User: The target is a Nudix hydrolase domain-containing protein from Chloroflexota, possibly just one domain of it, and the binder is a 67-residue minibinder.

Target sequence: MRPVCPNCGWIHFVDPKVAAAVLVVRDGRVLLVRRVNEPFRGMWTLPAGFVNGGEDPAGAAIRECMEETGLSVRVTRVYDIVSGREHPRGADFVIVYQAEILGGEMKPDDDADAVEWFDKEHLPALAFLATQKVLQSFYD

Starting binder sequence: GPISFERMLYIVQAVALNVFGIDVSDEDTRKIAKKAYEIAKKLGLKDDEHELLMKLAKEIVKDWLEQ

Predicted complex (target, then binder):
């Protein structure tokens, strides 16, 4: 049951926590990073991170991709919007952008210790239901 | 064309009723729709991207319910 405010208004509907992720595809393969932090340390996910207040979500996706993978990307469209409510410190939802590589050298950094391309037949252990749902939709 | 507030208002009301089974006051429906609309505009969603608009509305209604 939600707390009830007798004078309920805009003040009690706080902004959701949003994460932005990139879906980068090449030759039927998707770009994933291996996590260095809990939860799911050592498991793979889309390059992603939190969108700061006032930050452009597409800009956040591009920034996080560069920080984790070394790749510069251009967002082409919103691919999906999925729940992120899987962990107490996670996002409320995730905006998944489809993106194209503009350049850079693939090198894991920041919150990732590996970056690699995966095809449908050789997907690694995937972190989060959100990642699993997005990849299932993409490969279907 | 670009998403309109009126379209988002309709979607939010439909989601609250048909997806979550709740009857939300007109005042609260407007608050939810305003937030969803502002996010939809920031994401550049168009009025014909029905599935994405529905998914966004679901997440915002769910977020409102959990507060």
């Amino acid at each position: 049951m939600r707390p009830v405010c007798p004078n309920c208004g805009w003040i009690h509907f706080v902004d959701p926590k949003v994460a932005a992720a990139v879906l980068v595809v090449r030759d039927g393969r998707v770009l994933l990073v291996r996590r260095v932090n809990e939860p799911f340390r050592g498991m793979w996910t889309l390059p992603a991170g939190f969108v700061n207040g006032g930050e452009d979500p597409a800009g956040a996706a591009i920034r996080e991709c560069m920080e984790e993978t070394g790749l510069s990307v251009r967002v082409t469209r919103v691919y999906d919007i999925v729940s992120g409510r899987e962990h107490p410190r996670g996002a409320d939802f995730v905006i998944v952008y489809q993106a194209e590589i503009l350049g850079g050298e693939m090198k894991p950094d920041d919150d990732a210790d590996a970056v690699e391309w995966f095809d449908k037949e050789h997907l690694p252990a995937l972190a989060f239901l959100a990642t699993q749902k997005v990849l299932q939709s993409f490969y279907d | 064309g670009p998403i309109s507030f009126e379209r988002m208002l309709y979607i939010v009301q439909a989601v609250a009723l048909n997806v979550f089974g709740i009857d939300v006051s007109d005042e609260d429906t407007r608050k939810i729709a305003k937030k969803a609309y502002e996010i939809a505009k920031k994401l550049g969603l168009k009025d014909d991207e029905h599935e994405l608009l529905m998914k966004l509305a679901k997440e915002i209604v769910k977020d409102w319910l959990e507060q």

What is the site like?

Reply: It spans strand residues of the target, including V78 to S83, D92, F93, I95 and Y97, along with P57 in a helix and loop residues such as F13 to P16 and R85. Every structure and binding change discussed here is a computational prediction, not an observation.

User: Each step builds on the best design so far, the parent sequence. The first makes K31->D and L43->R in binder helix 2 and Q67->H at the tail. The start has no reliable placement on the target, so the old contacts are unknown. Which way does binding move?

Reply: Downward: predicted binding deteriorates, and the mutations are dropped. The variant cannot be placed reliably either, so no contact explains the decline.

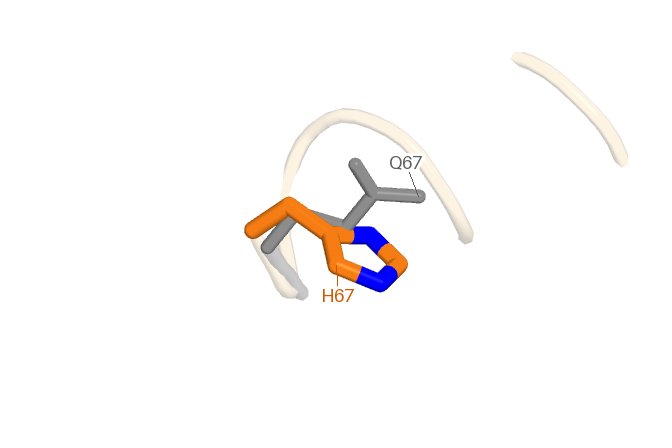
Q67->H, with the old binder laid onto the new pose and no target residue in range; close-ups show old side chains in gray, new ones in orange and target residues in blue. In every panel, a dashed line is a polar contact in that particular model; some don't hold up in repeat predictions, and the text doesn't count them.

User: Do K35->E in helix 2 and L65->I and E66->R in helix 3, again without known contacts, make this a weaker binder?

Reply: Yes, it is predicted to be weaker, so the start remains the parent sequence. The pose is still uncertain, and so is the cause.

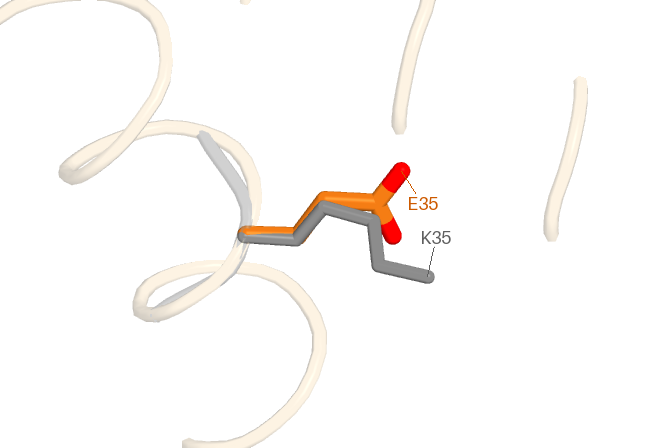
K35->E, with the old binder overlaid on the new pose and no target residue near enough to draw.

User: Is combining L43->V in helix 2 with I60->A and L65->P in helix 3 harmful or helpful to this still undefined complex?

Reply: Harmful, by prediction, and the set is discarded. No dependable pose emerges. Proline tends to break helices and alanine removes hydrophobic bulk, but this step cannot separate the mutations.

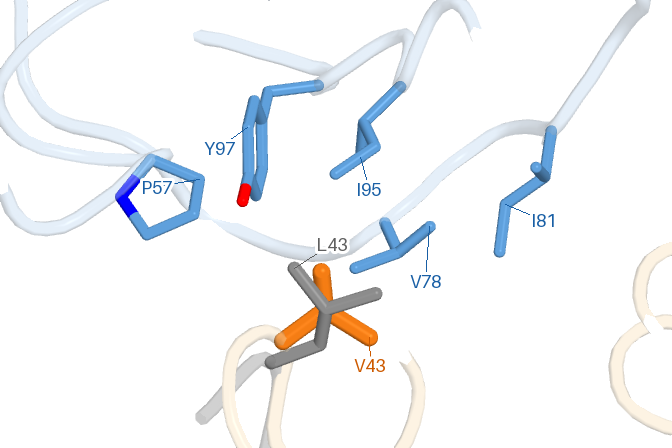
L43->V in the triple variant, with target P57, V78, I81, I95 and Y97.

User: Is the variant with L43->V alone a stronger binder than the unplaced start?

Reply: Yes, it is predicted to be far stronger, and it becomes the parent sequence. The binder now has a defined pose, with V43 resting against target P57 and I95 and its backbone hydrogen-bonding to target Y97. A shorter side chain probably lets helix 2 settle onto this hydrophobic patch. The previous decline therefore seems due to I60->A, L65->P or both.

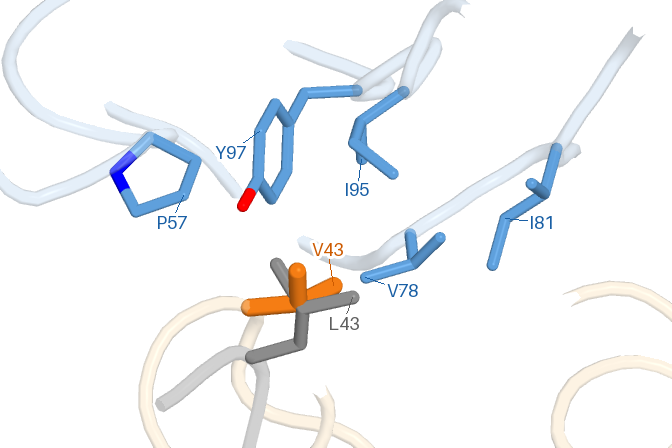
L43->V alone, with target P57, V78, I81, I95 and Y97.

User: Next is D63->H in helix 3. The aspartate touches target P16 and D92, whose negative charge it shares, and forms a salt bridge with target R85. How does the variant compare with the parent sequence?

Reply: It is computed to bind far better, and the mutation is kept. H63 lies against target F13, D15 and P16 and hydrogen-bonds to the backbone of target V14. Relieving the repulsion and engaging this loop plausibly outweigh the lost salt bridge.

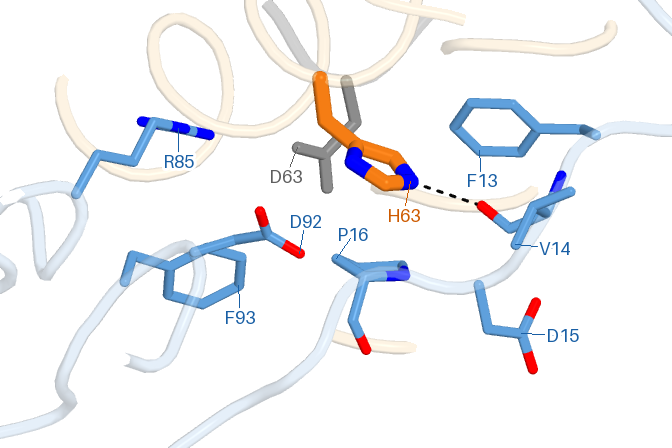
D63->H, with target F13, V14, D15, P16, R85, D92 and F93.

User: Now K31->R, K35->Q and V43->A come together in helix 2. K31 grazes target I11, K35 contacts target F13 and pairs with target D15, and V43 meets target P57, I95 and Y97. Is binding unchanged?

Reply: No, predicted binding goes up, and all three carry forward. R31 still grazes target I11, Q35 hydrogen-bonds to target D15, and A43 keeps only the backbone bond to target Y97. Binder I39 shifts from target P16 to F93, while binder L45 and I60 lose target I81 and F13, respectively. The helix may be seated better, but no single mutation can take the credit.

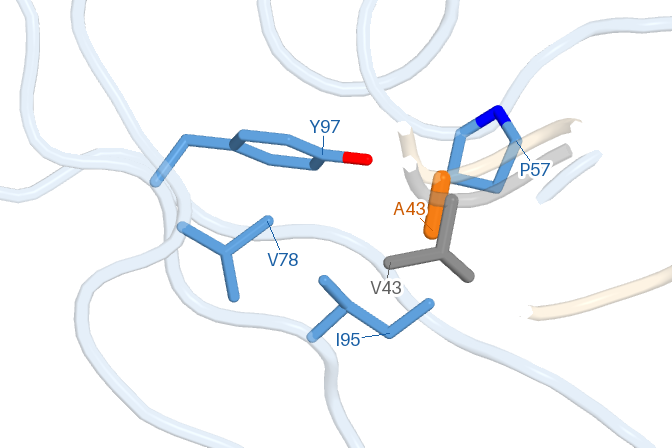
V43->A, with target P57, V78, I95 and Y97.

User: E59 in helix 3 lies against target S83 and F93 and holds target R85 through a salt bridge and a backbone hydrogen bond. For E59->H, what is the direction of any change?

Reply: Downward: modelled binding deteriorates, so E59 stays. H59 touches target V82, S83 and F93 but makes neither bond to R85, and binder K62 loses that arginine too. A mostly neutral histidine is probably a poor substitute for a carboxylate here.

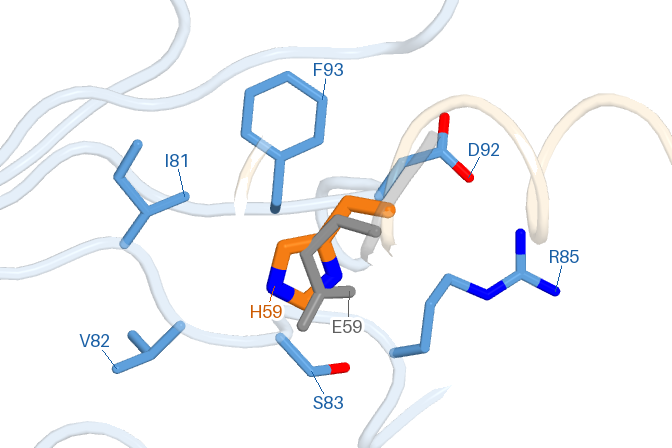
E59->H, with target I81, V82, S83, R85, D92 and F93.

User: I60 in helix 3 leans on target F93. Does I60->V weaken binding?

Reply: No, predicted binding is about the same, and the parent sequence stands. Valine still reaches target F93, so isoleucine's extra carbon appears dispensable.

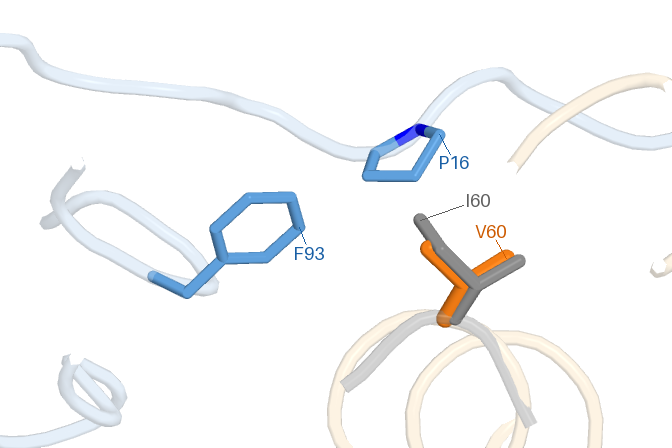
I60->V, with target P16 and F93.

User: D23, in a binder loop, has no lasting contact with the target. Is D23->E harmful or helpful?

Reply: Neither; it is predicted to be roughly neutral and is not adopted. E23 also finds no steady partner, and keeping the same charge away from the interface presumably changes little.

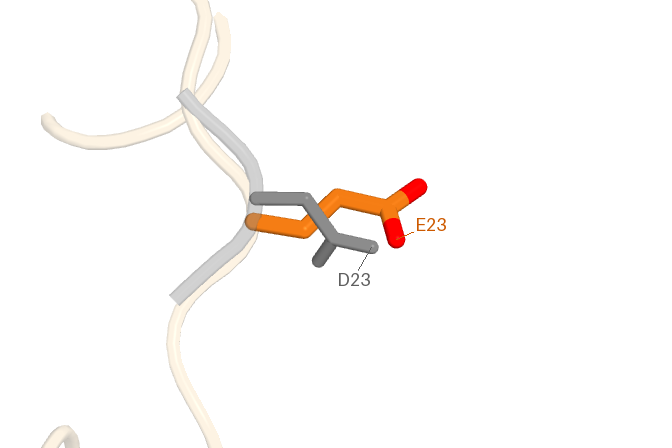
D23->E, with no target residue close enough to show.

User: E66, near the end of helix 3, forms a salt bridge with target R85. Is the E66->D variant a stronger binder?

Reply: No, it is expected to bind about as well, and E66 remains. The shorter aspartate only brushes target R85, and the positive charge of binder K62 no longer sits close to that arginine. Either this salt bridge matters little or reduced repulsion offsets its loss.

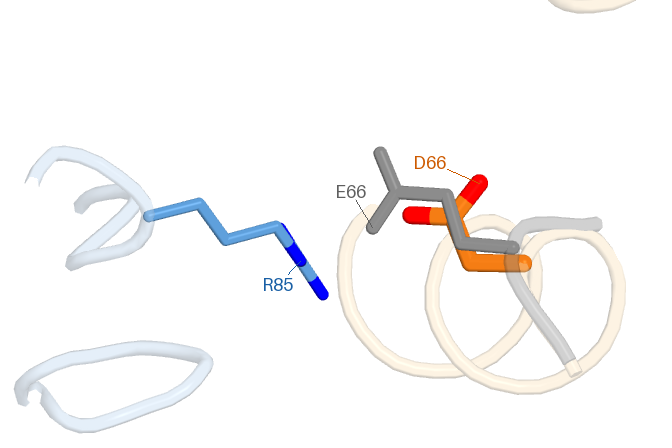
E66->D, with target R85.

User: W64 in helix 3 rests on target F13. Following W64->Y, how does the binder compare with the parent sequence?

Reply: It binds comparably in the prediction, so W64 is retained. Tyrosine keeps the contact with target F13, suggesting that another large aromatic side chain can do the same job.

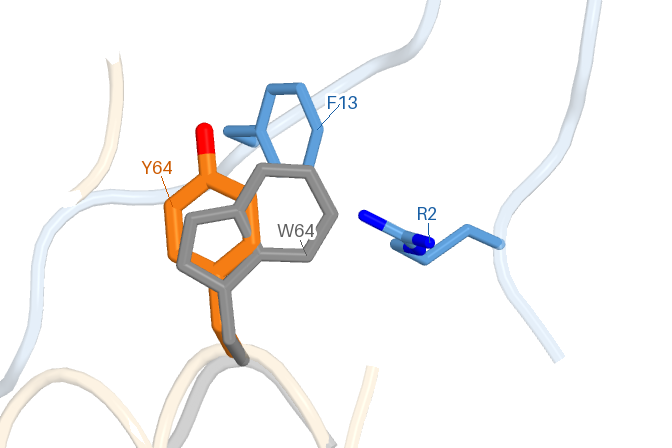
W64->Y, with target R2 and F13.

User: Does W64->L, at that same contact with target F13, leave binding unchanged?

Reply: No, computed binding goes down, and the mutation is dropped. Leucine still touches target F13, which gains binder D28, R31 and I32 as neighbours and loses binder Q67. Since tyrosine is tolerated, an aromatic ring may hold this region in a better arrangement. New contacts alone do not guarantee improvement.

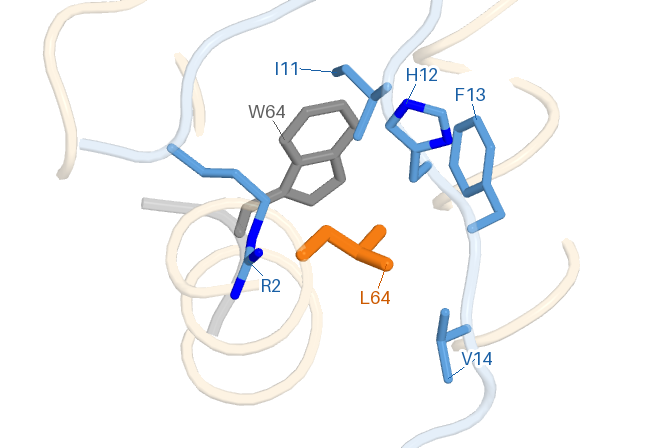
W64->L, with target R2, I11, H12, F13 and V14.

User: The next step combines Q35->T in helix 2 with E59->H and K62->R in helix 3. Q35 hydrogen-bonds to target D15, E59 engages target S83, R85 and F93, and K62 touches target R85 despite their like charges. Which way does binding go?

Reply: There is no clear predicted change, and the parent sequence stays. T35 trades the hydrogen bond for contact with target P16, which binder I39 also reaches. H59 keeps target S83 and F93 without bonding to R85, while R62 remains against that arginine. Because E59->H alone is unfavorable, one or both of its companions apparently compensate.

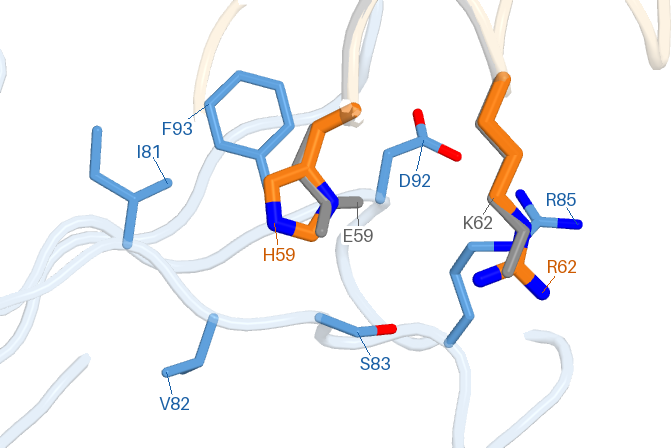
E59->H and K62->R, with target I81, V82, S83, R85, D92 and F93.

User: Does E59->L, replacing that same partner of target R85, make a weaker binder?

Reply: Yes, weaker in the prediction, so it is not kept. Leucine spreads over target I81, V82, S83 and F93, and binder L45 gains target I81. However, both bonds to target R85 disappear, along with its contact with binder K62. The added hydrophobic packing seems unable to repay those losses.

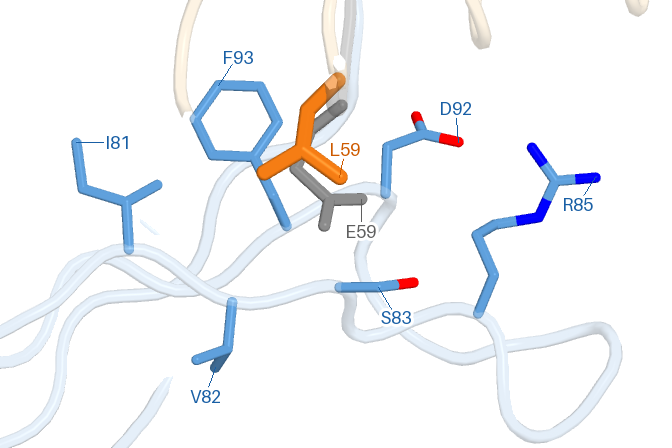
E59->L, with target I81, V82, S83, R85, D92 and F93.

User: Consider D23->E, E59->H and I60->V together. In the parent sequence, D23 has no steady partner, E59 bonds to target R85, and I60 touches target F93. Does the combination harm or help the complex?

Reply: It is predicted to harm it and is set aside. E23 stays free, H59 meets target V82, S83 and F93, and V60 touches target P16 and F93. Binder H63 gains a hydrogen bond to target D92, but binder Q67 loses target F13, and positions 59 and 62 both release target R85. The resemblance to E59->H alone makes that mutation the likeliest cause.

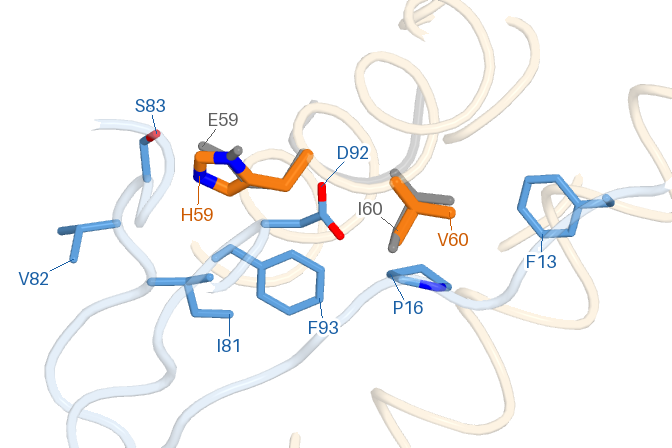
E59->H and I60->V, with target F13, P16, I81, V82, S83, D92 and F93.

User: R31->H changes a light contact with target I11, while E59->G and K62->F replace neighbours of target R85. Is this triple variant a stronger binder?

Reply: No, it is modelled as far weaker, and the parent sequence holds. H31 and F62 have no stable target contact, and G59 only skims target S83 and F93. Binder E66 loses its salt bridge, and binder I39 and H63 lose target F93 and D15, although binder A43 and L45 gain some packing. Glycine may both empty a central position and loosen helix 3, but its share is not isolated.

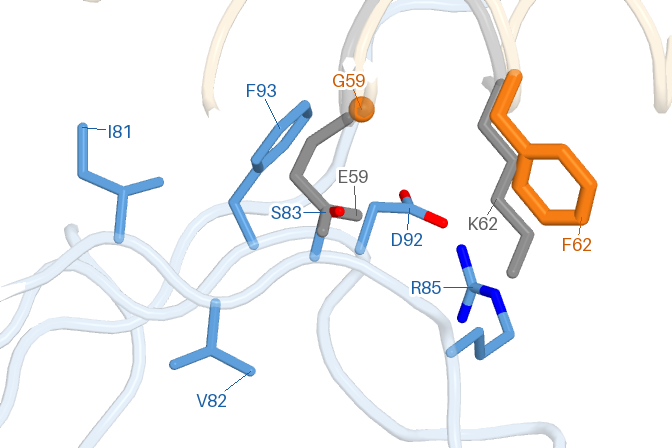
E59->G and K62->F, with target I81, V82, S83, R85, D92 and F93.

User: Binder loop residue L45 touches target V78. In helix 3, K55 forms a salt bridge with target D80, and L56 lies on target F93. After L45->G, K55->F and L56->A, how does binding compare with the parent sequence?

Reply: It is predicted to be far worse, and none is carried forward. The binder takes a different pose, in which none of the new residues keeps a target contact. Removing hydrophobic support and a charge pair together probably unseats it from the strands, though the individual effects are unknown.

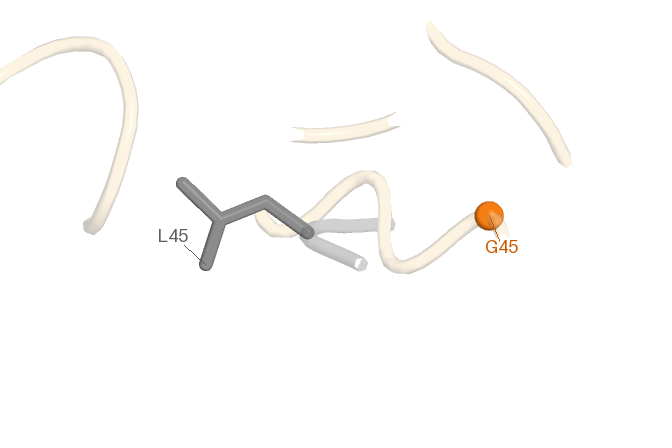
L45->G, with the old binder superimposed on the new pose and no target residue within drawing range.

User: K42 in helix 2 lightly contacts target D56, P57 and Y97. Does K42->E leave binding unchanged?

Reply: No, predicted binding goes down, so K42 stays. E42 rests against target P57, and binder Q67 loses target F13. A negative charge near target D56 may be unfavorable, although the contacts do not establish that repulsion.

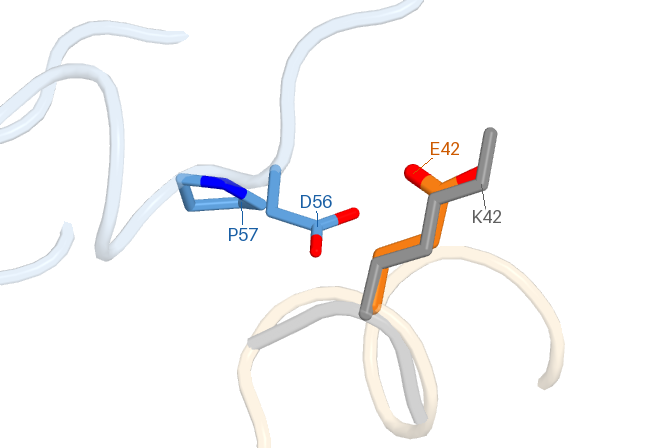
K42->E, with target D56 and P57.

User: Which design comes out best overall?

Reply: The one carrying K31->R, K35->Q, L43->A (by way of valine) and D63->H. It is predicted to bind far better than the start, with a confidently modelled interface.

Its sequence is: GPISFERMLYIVQAVALNVFGIDVSDEDTRRIAKQAYEIAKKAGLKDDEHELLMKLAKEIVKHWLEQ

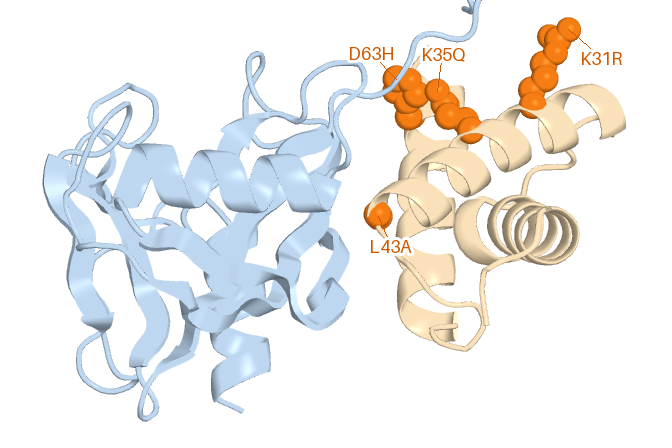
The whole final complex, with the target in pale blue, the binder in pale orange and side chains that differ from the start as orange spheres.

User: What does this target want from a binder?

Reply: The predictions favor hydrophobic side chains over the strands, with binder I39, L56 and I60 around target F93 and binder L45 and L52 on target V78. Valine also serves at position 60. Beside this patch, binder K55 pairs with target D80 and binder E59 with target R85, while the salt bridge from binder E66 seems less important.

The largest predicted gains come at binder positions 43 and 63. Position 43 suits a small residue, valine or alanine, with its backbone bonded to target Y97. Position 63 suits histidine against the target loop from F13 to P16. Next door, binder position 64 favors tryptophan or tyrosine against target F13.

The predictions argue against aspartate at binder position 63, glutamate at 42 and leucine at 43 or 64, and against stripping the contacts of 45, 55 and 56 together. They also disfavor replacing E59, which breaks even only alongside Q35->T and K62->R. Glycine or proline in helix 3 deserves caution too, though each appears only with other mutations.